# Nanobody substitutions on a helical face of a phage integrase domain

A phenylalanine, with a tyrosine and a leucine nearby, formed a hydrophobic patch on an otherwise highly charged face of the target, the N-terminal SAM-like domain of a phage integrase from Eubacteriales. The binder was a nanobody of 119 residues. No design was made or assayed, so all structures and binding effects are computed predictions.

Target sequence: MYLEDLYSEFLEYMKSEKDASKLTIEAYKRDFNISLDFLAINKIEPNLSNMRTPIIRKYIYYMNSVKKYTSTTLCRRINSLRSFFKFVLSQEYIDKNPMNPITTP

Starting nanobody: QVQLVESGGGLVQPGGSLRLSCAASGSTSGIYLMGWYRQAPGEQRESVASMTLGGYDWYADSVKGRFTISRDNAKNTVALQMNSLKPEDTAVYYCHALDQEESRIVKYWGQGTQVTVSS

Modelled complex:
Amino acid sequence: MYLEDLYSEFLEYMKSEKDASKLTIEAYKRDFNISLDFLAINKIEPNLSNMRTPIIRKYIYYMNSVKKYTSTTLCRRINSLRSFFKFVLSQEYIDKNPMNPITTP
Amino acid sequence: QVQLVESGGGLVQPGGSLRLSCAASGSTSGIYLMGWYRQAPGEQRESVASMTLGGYDWYADSVKGRFTISRDNAKNTVALQMNSLKPEDTAVYYCHALDQEESRIVKYWGQGTQVTVSS
């Protein structure tokens, strides 16, 4: 399963069931774009099976130490990622949430 | 809507080279990712190479070092330089674009171009 298909489902879920604002949807689309850049830089195919906790830790490190986002931006992007994996887990596409071992800085 | 048109496929001998091109037209302002997939007979369509708007590329392990993706964001074109071609590279190659329109992420596909590597 490719991440772009799952993320499209997630955005529809956020819009329809969570009544997310247009600004929130646009922010989540930007968050996804940054994750695609990270995966490409690391030569990782953007599929669900590759989104394991070690890769996610590297992504958080990339946002913090390479992109040097402010702590507010970093926390928001980590939280949008938590929301995405909660959705993926709720759809039974995965058995375990790979965000569970991860703490927000 | 986005329309994708591929060109450059054909028949080539093992060890040869081909260059595929793809142009996107229509409502292209939302395109973030462009790339190439391929599908051999009886197999699933697989990702070959992709490039983000920021110029970061990704390659399948089977083509690393042999294929090079390039992208012109101003013209919304993507190209795939395929060197050292092998019979196992024989497939229909599809241009692919990821467009982030409205509340959705939409995948667009070209019609496909046949690449045949045979002596």

Residues were numbered sequentially along each chain, without an antibody numbering scheme. Each design carried one substitution in the nanobody and was compared with the current lead, initially the starting sequence.

## The helix bearing target N33 and D37, and the CDR3 edge

The first design carried Y56→I in CDR2, where the tyrosine packed against target D37 and I41. The substitution was predicted to destabilize the complex. The variant could not be placed reliably, but a branched side chain may have been a poor substitute for a flat ring covering the helix.

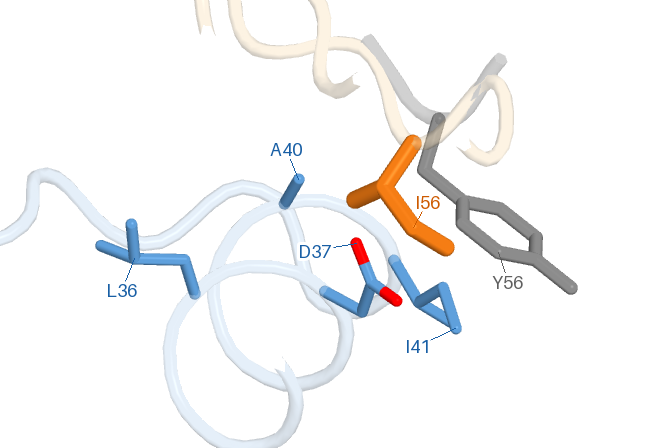
Y56→I overlaid on the earlier pose near target D37 and I41, with the old side chain gray, the new one orange and target residues blue. Only one of the repeated predictions is pictured each time, with dashes for its possible hydrogen bonds; the text goes by what most predictions agree on, which may be fewer bonds.

Y32→F altered a CDR1 tyrosine that lay against target N33 and L36 and hydrogen-bonded to D37 and the N33 backbone. Predicted binding was weaker, and the binding geometry was uncertain. Phenylalanine presumably kept the bulk of the ring without the hydroxyl that compensated for it in polar surroundings.

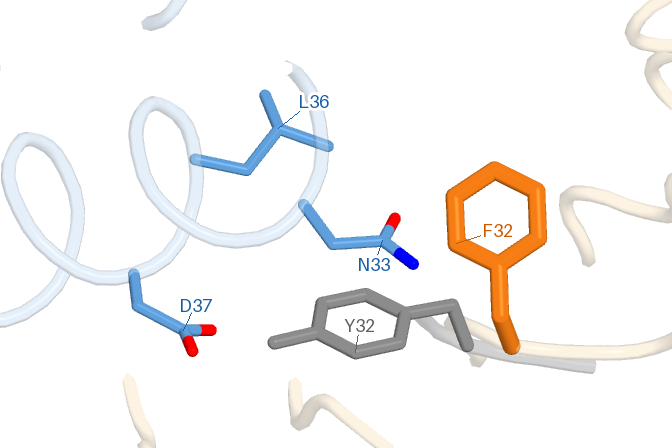
Y32→F beside target N33, L36 and D37.

In CDR3, S103→P replaced a serine that touched and hydrogen-bonded to target K15. This was predicted to be deleterious. No dependable arrangement emerged; proline, which lacks both a hydroxyl and a backbone NH, may also have restricted the loop.

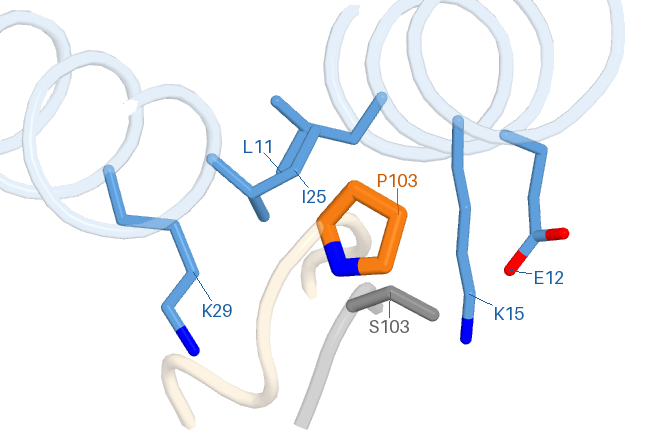
S103→P overlaid on the earlier pose near target E12, K15 and K29.

Y32→S returned to the CDR1 tyrosine and its contacts with target N33, L36 and D37. It was expected to enhance affinity greatly, and the design became the current lead. Serine only grazed N33, but CDR3 rearranged: Q100 packed on target K29, R104 packed on target E12, and S103 formed a backbone-to-backbone hydrogen bond with E12. Hydrogen bonds from S103 to target K15 and from the Q100 backbone to K29 were lost, as was framework Y37 packing on target Y2. Removing the ring probably let CDR3 seat better.

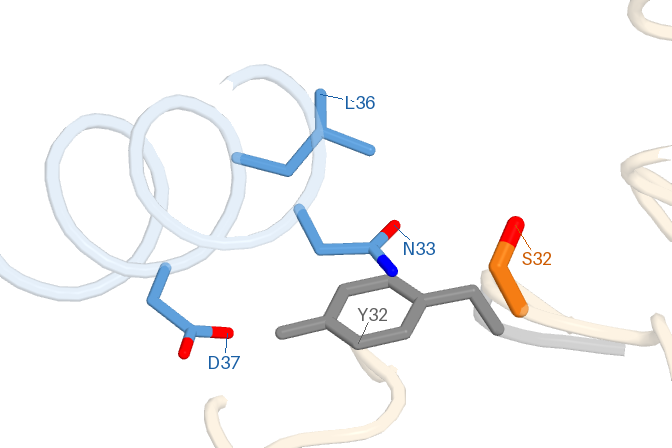
Y32→S beside target N33, L36 and D37.

## The hydrophobic patch and target K29

Binder I105 packed against target Y7, S8, L11 and F32, with a backbone hydrogen bond to S8. I105→M was predicted to reduce affinity. Methionine kept these contacts and the framework gained others with target Y2, but the backbone bond between binder S103 and target E12 disappeared. The longer, more flexible side chain may have held the loop less precisely.

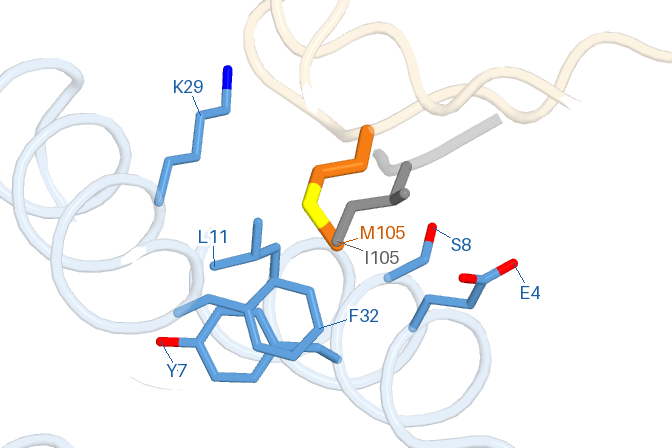
I105→M among target Y7, S8, L11 and F32.

Q100→N shortened a CDR3 glutamine that rested on target K29 and hydrogen-bonded to N33. Predicted binding was much weaker. With no trustworthy model of the complex, the loss of reach was only a plausible explanation.

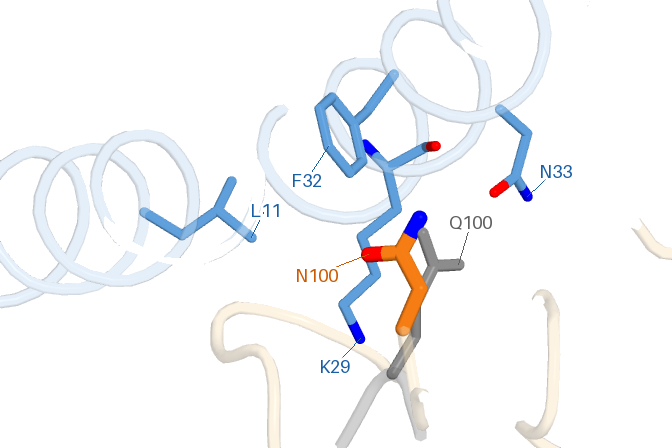
Q100→N overlaid on the earlier pose near target K29, F32 and N33.

## The loop around target K43

In the current lead, W58 of CDR2 lay against target K43 and E45. W58→L was predicted to stabilize the complex and was carried forward alongside S32. Leucine touched the same residues, so the contacts did not explain the gain. A smaller aliphatic group may have fitted more easily against the methylene stems of these charged side chains.

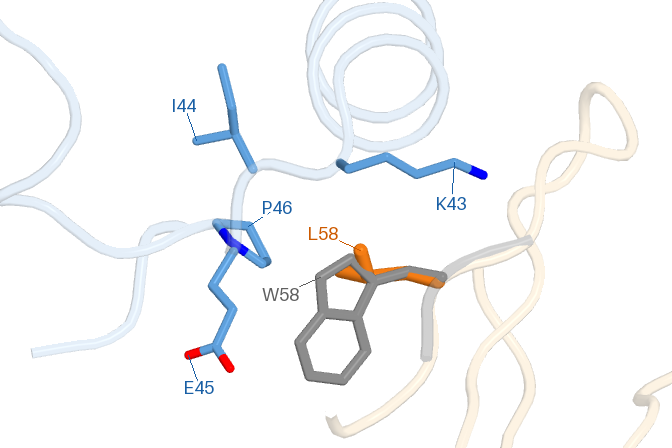
W58→L beside target K43, I44, E45 and P46.

L58→F then exchanged that leucine, still packed on target K43 and E45, for a phenyl ring. The change was predicted to be harmful. The partners again stayed the same, and the ranking of leucine above both aromatic residues suggested a preference for a compact shape.

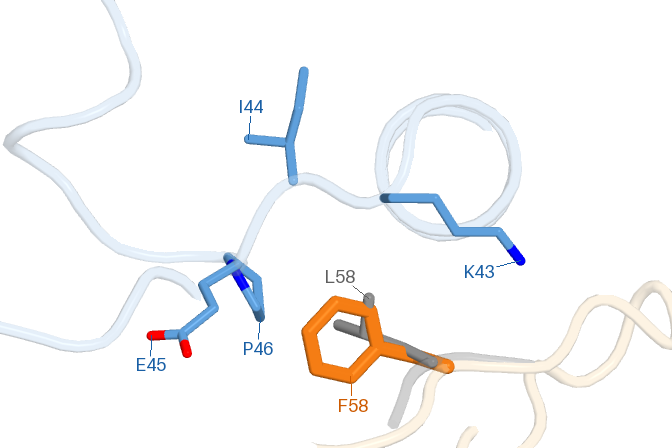
L58→F beside target K43, I44, E45 and P46.

## The hydrophobic patch and its polar rim

I105→M was applied to the lead containing S32 and L58, in which isoleucine still contacted target Y7, S8, L11 and F32. Predicted binding was again weaker. Methionine additionally reached target E4, which gained a hydrogen bond from binder H96. However, the backbone bond from binder D57 to target K43 and the packing of L58 on target E45 were lost, and the Q100 hydrogen bond to target K29 changed. The extra length may have shifted the whole nanobody.

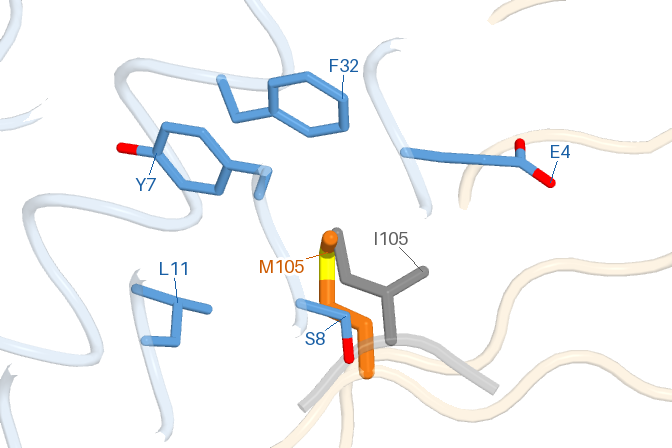
I105→M among target E4, Y7, S8, L11 and F32.

S32→Y restored the original CDR1 residue in place of a serine that scarcely touched target N33. The reversion was predicted to be strongly deleterious. Its placement was unresolved, but the result agreed with the inference that a ring crowded this position.

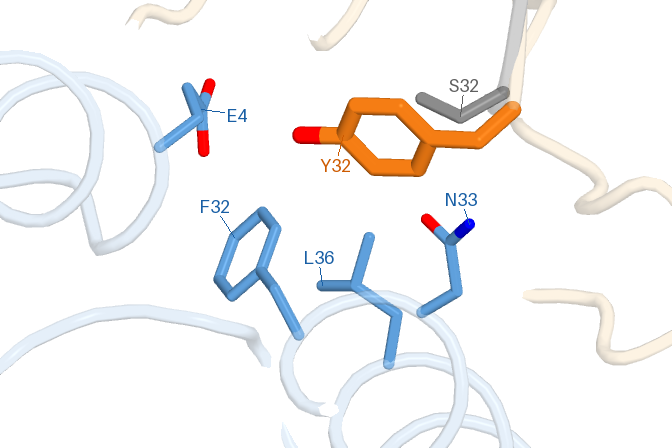
S32→Y overlaid on the earlier pose near target F32, N33 and L36.

K107→T removed a CDR3 lysine that packed on target E4 and formed salt bridges with E4 and D5. This was expected to reduce affinity sharply. No reliable pose was obtained, although a short, neutral threonine would be unlikely to replace a long cation beside these acidic residues.

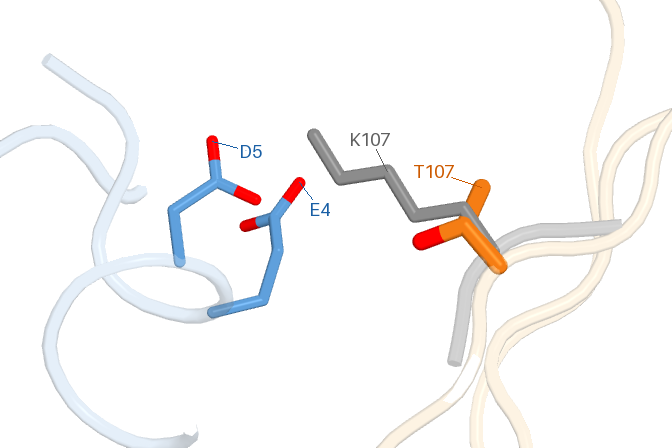
K107→T overlaid on the earlier pose near target E4 and D5.

Q100→N was also examined in this lead, where glutamine packed on target K29 and hydrogen-bonded to its backbone and to N33. It was predicted to destabilize the complex substantially. Asparagine still contacted both residues, but bonded to K29 through its own backbone. Although the framework gained contacts with target Y2 and E4, binder D57, E101 and S103 lost backbone bonds to target K43, K29 and E12, respectively. The shorter amide seemed to reach its partners only by displacing the surrounding loops.

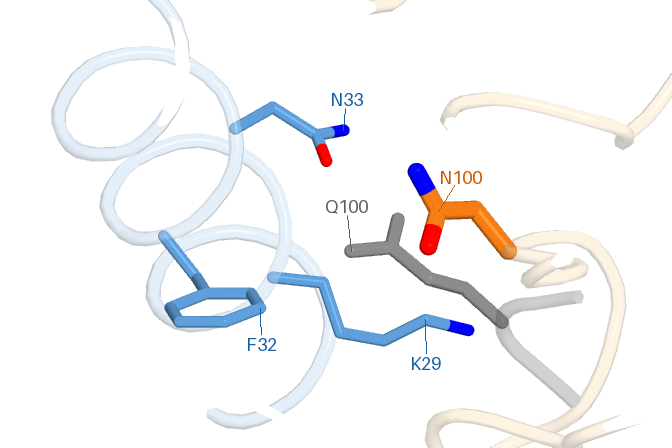
Q100→N beside target K29, F32 and N33.

## Light contacts near target L36 and D37

L33→D placed a charge at a CDR1 position where leucine just brushed target L36. The substitution was predicted to be very harmful, and the model did not settle on a convincing orientation. A carboxylate was probably costly beside a hydrophobic residue on a largely acidic surface.

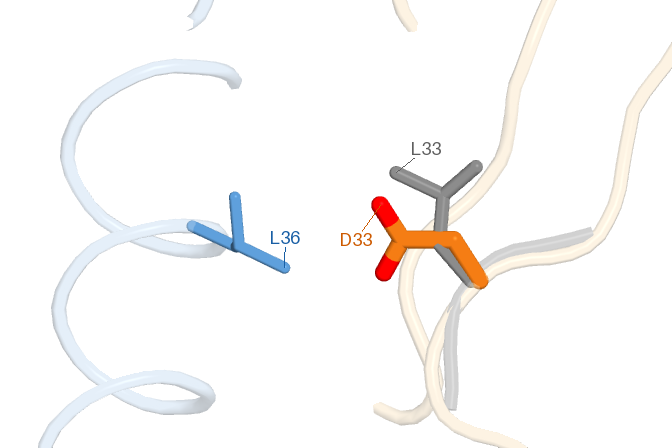
L33→D overlaid on the earlier pose near target L36.

L33→F enlarged the same leucine at its marginal contact with target L36. Predicted binding was far weaker. The ring only skimmed target E4 and L36, while binder D57 lost its backbone bond to target K43. Q100 lost its packing on target K29 and bonded to it through its own backbone instead. Together with the aspartate result, this suggested a space suited to a medium-sized nonpolar residue.

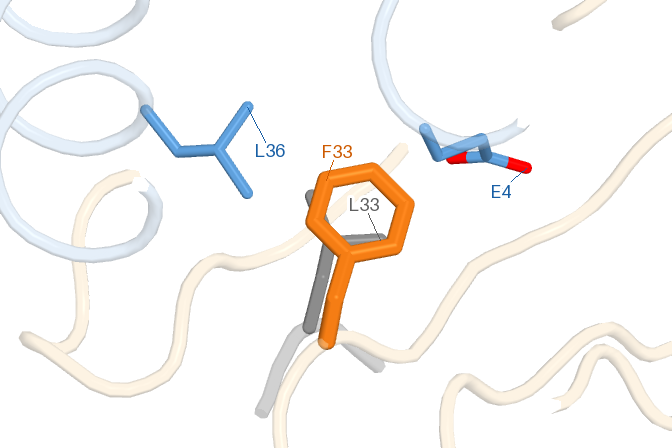
L33→F beside target E4 and L36.

In CDR2, L53→V trimmed a leucine in light contact with target N33 and D37. A reduction in affinity was predicted. Valine retained only the faint N33 contact, and neighbouring G54 lost its backbone hydrogen bond to D37. Branching close to the backbone may have altered the turn.

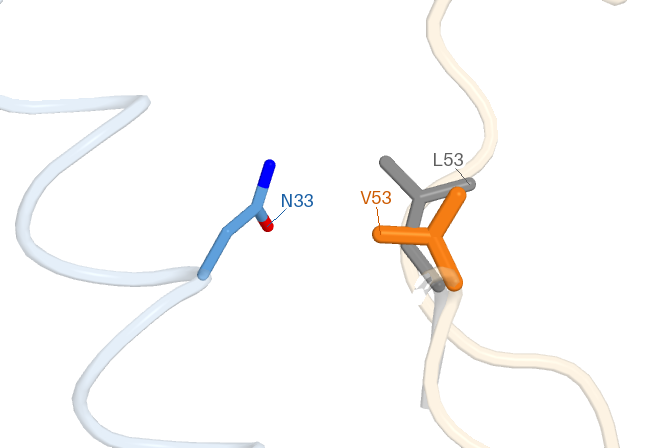
L53→V beside target N33.

## The patch around target F32

I105→V removed one carbon from the isoleucine seated against target Y7, S8, L11 and F32. It was predicted to be highly deleterious. The variant had no well-defined binding mode, but valine probably underfilled a site where the longer methionine had also fitted poorly.

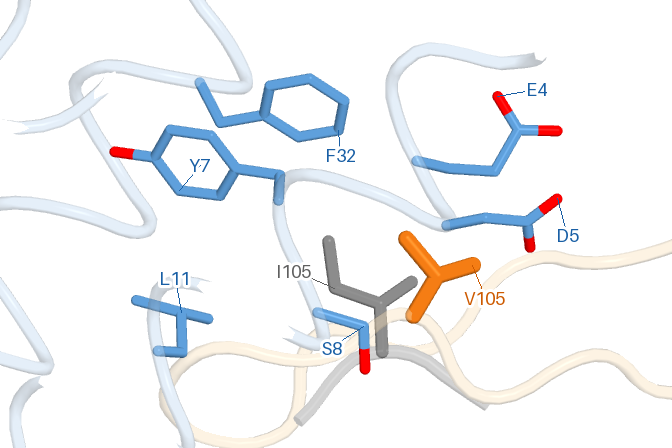
I105→V overlaid on the earlier pose near target Y7, S8, L11 and F32.

## The complete interface

The best design carried Y32→S + W58→L. Its predicted binding was much stronger than that of the starting nanobody, and its interface was modelled with confidence.

Final nanobody: QVQLVESGGGLVQPGGSLRLSCAASGSTSGISLMGWYRQAPGEQRESVASMTLGGYDLYADSVKGRFTISRDNAKNTVALQMNSLKPEDTAVYYCHALDQEESRIVKYWGQGTQVTVSS

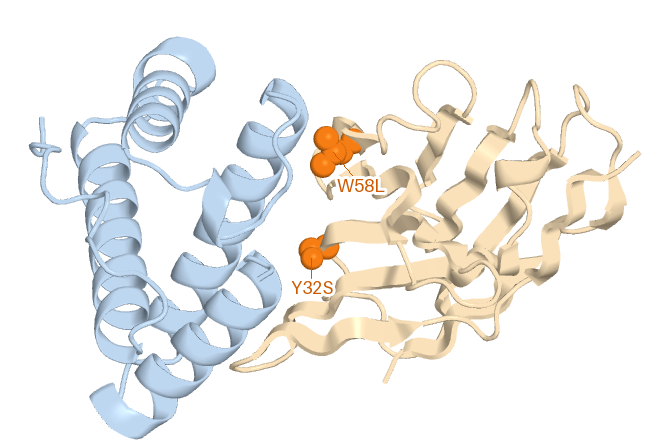
The final complex, with the target pale blue, the binder pale orange and the side chains changed by Y32→S + W58→L as orange spheres.

The predictions favored a CDR3 anchored by isoleucine at 105 on target Y7, L11 and F32, glutamine at 100 spanning target K29 and N33, and lysine at 107 paired with target E4 and D5. Between these anchors, the backbone of binder residues 101 to 103 hydrogen-bonded to target K29 and E12, and proline at 103 was disfavored.

In CDR2, binder T52 and G54 hydrogen-bonded to target D37, and binder D57 formed a salt bridge with target K43, although these positions were not varied. The models preferred tyrosine to isoleucine at 56, over target D37 and I41, and leucine to the alternatives tried at 33, 53 and 58. Position 32 was best served by a small serine, even though it made almost no contact.

The predictions argued against aromatic rings at binder positions 32, 33 and 58, a negative charge at 33, shorter side chains at 53, 100, 105 and 107, and methionine at 105. Overall, they favored side chains sized to keep the backbone hydrogen bonds of CDR2 and CDR3 in place together.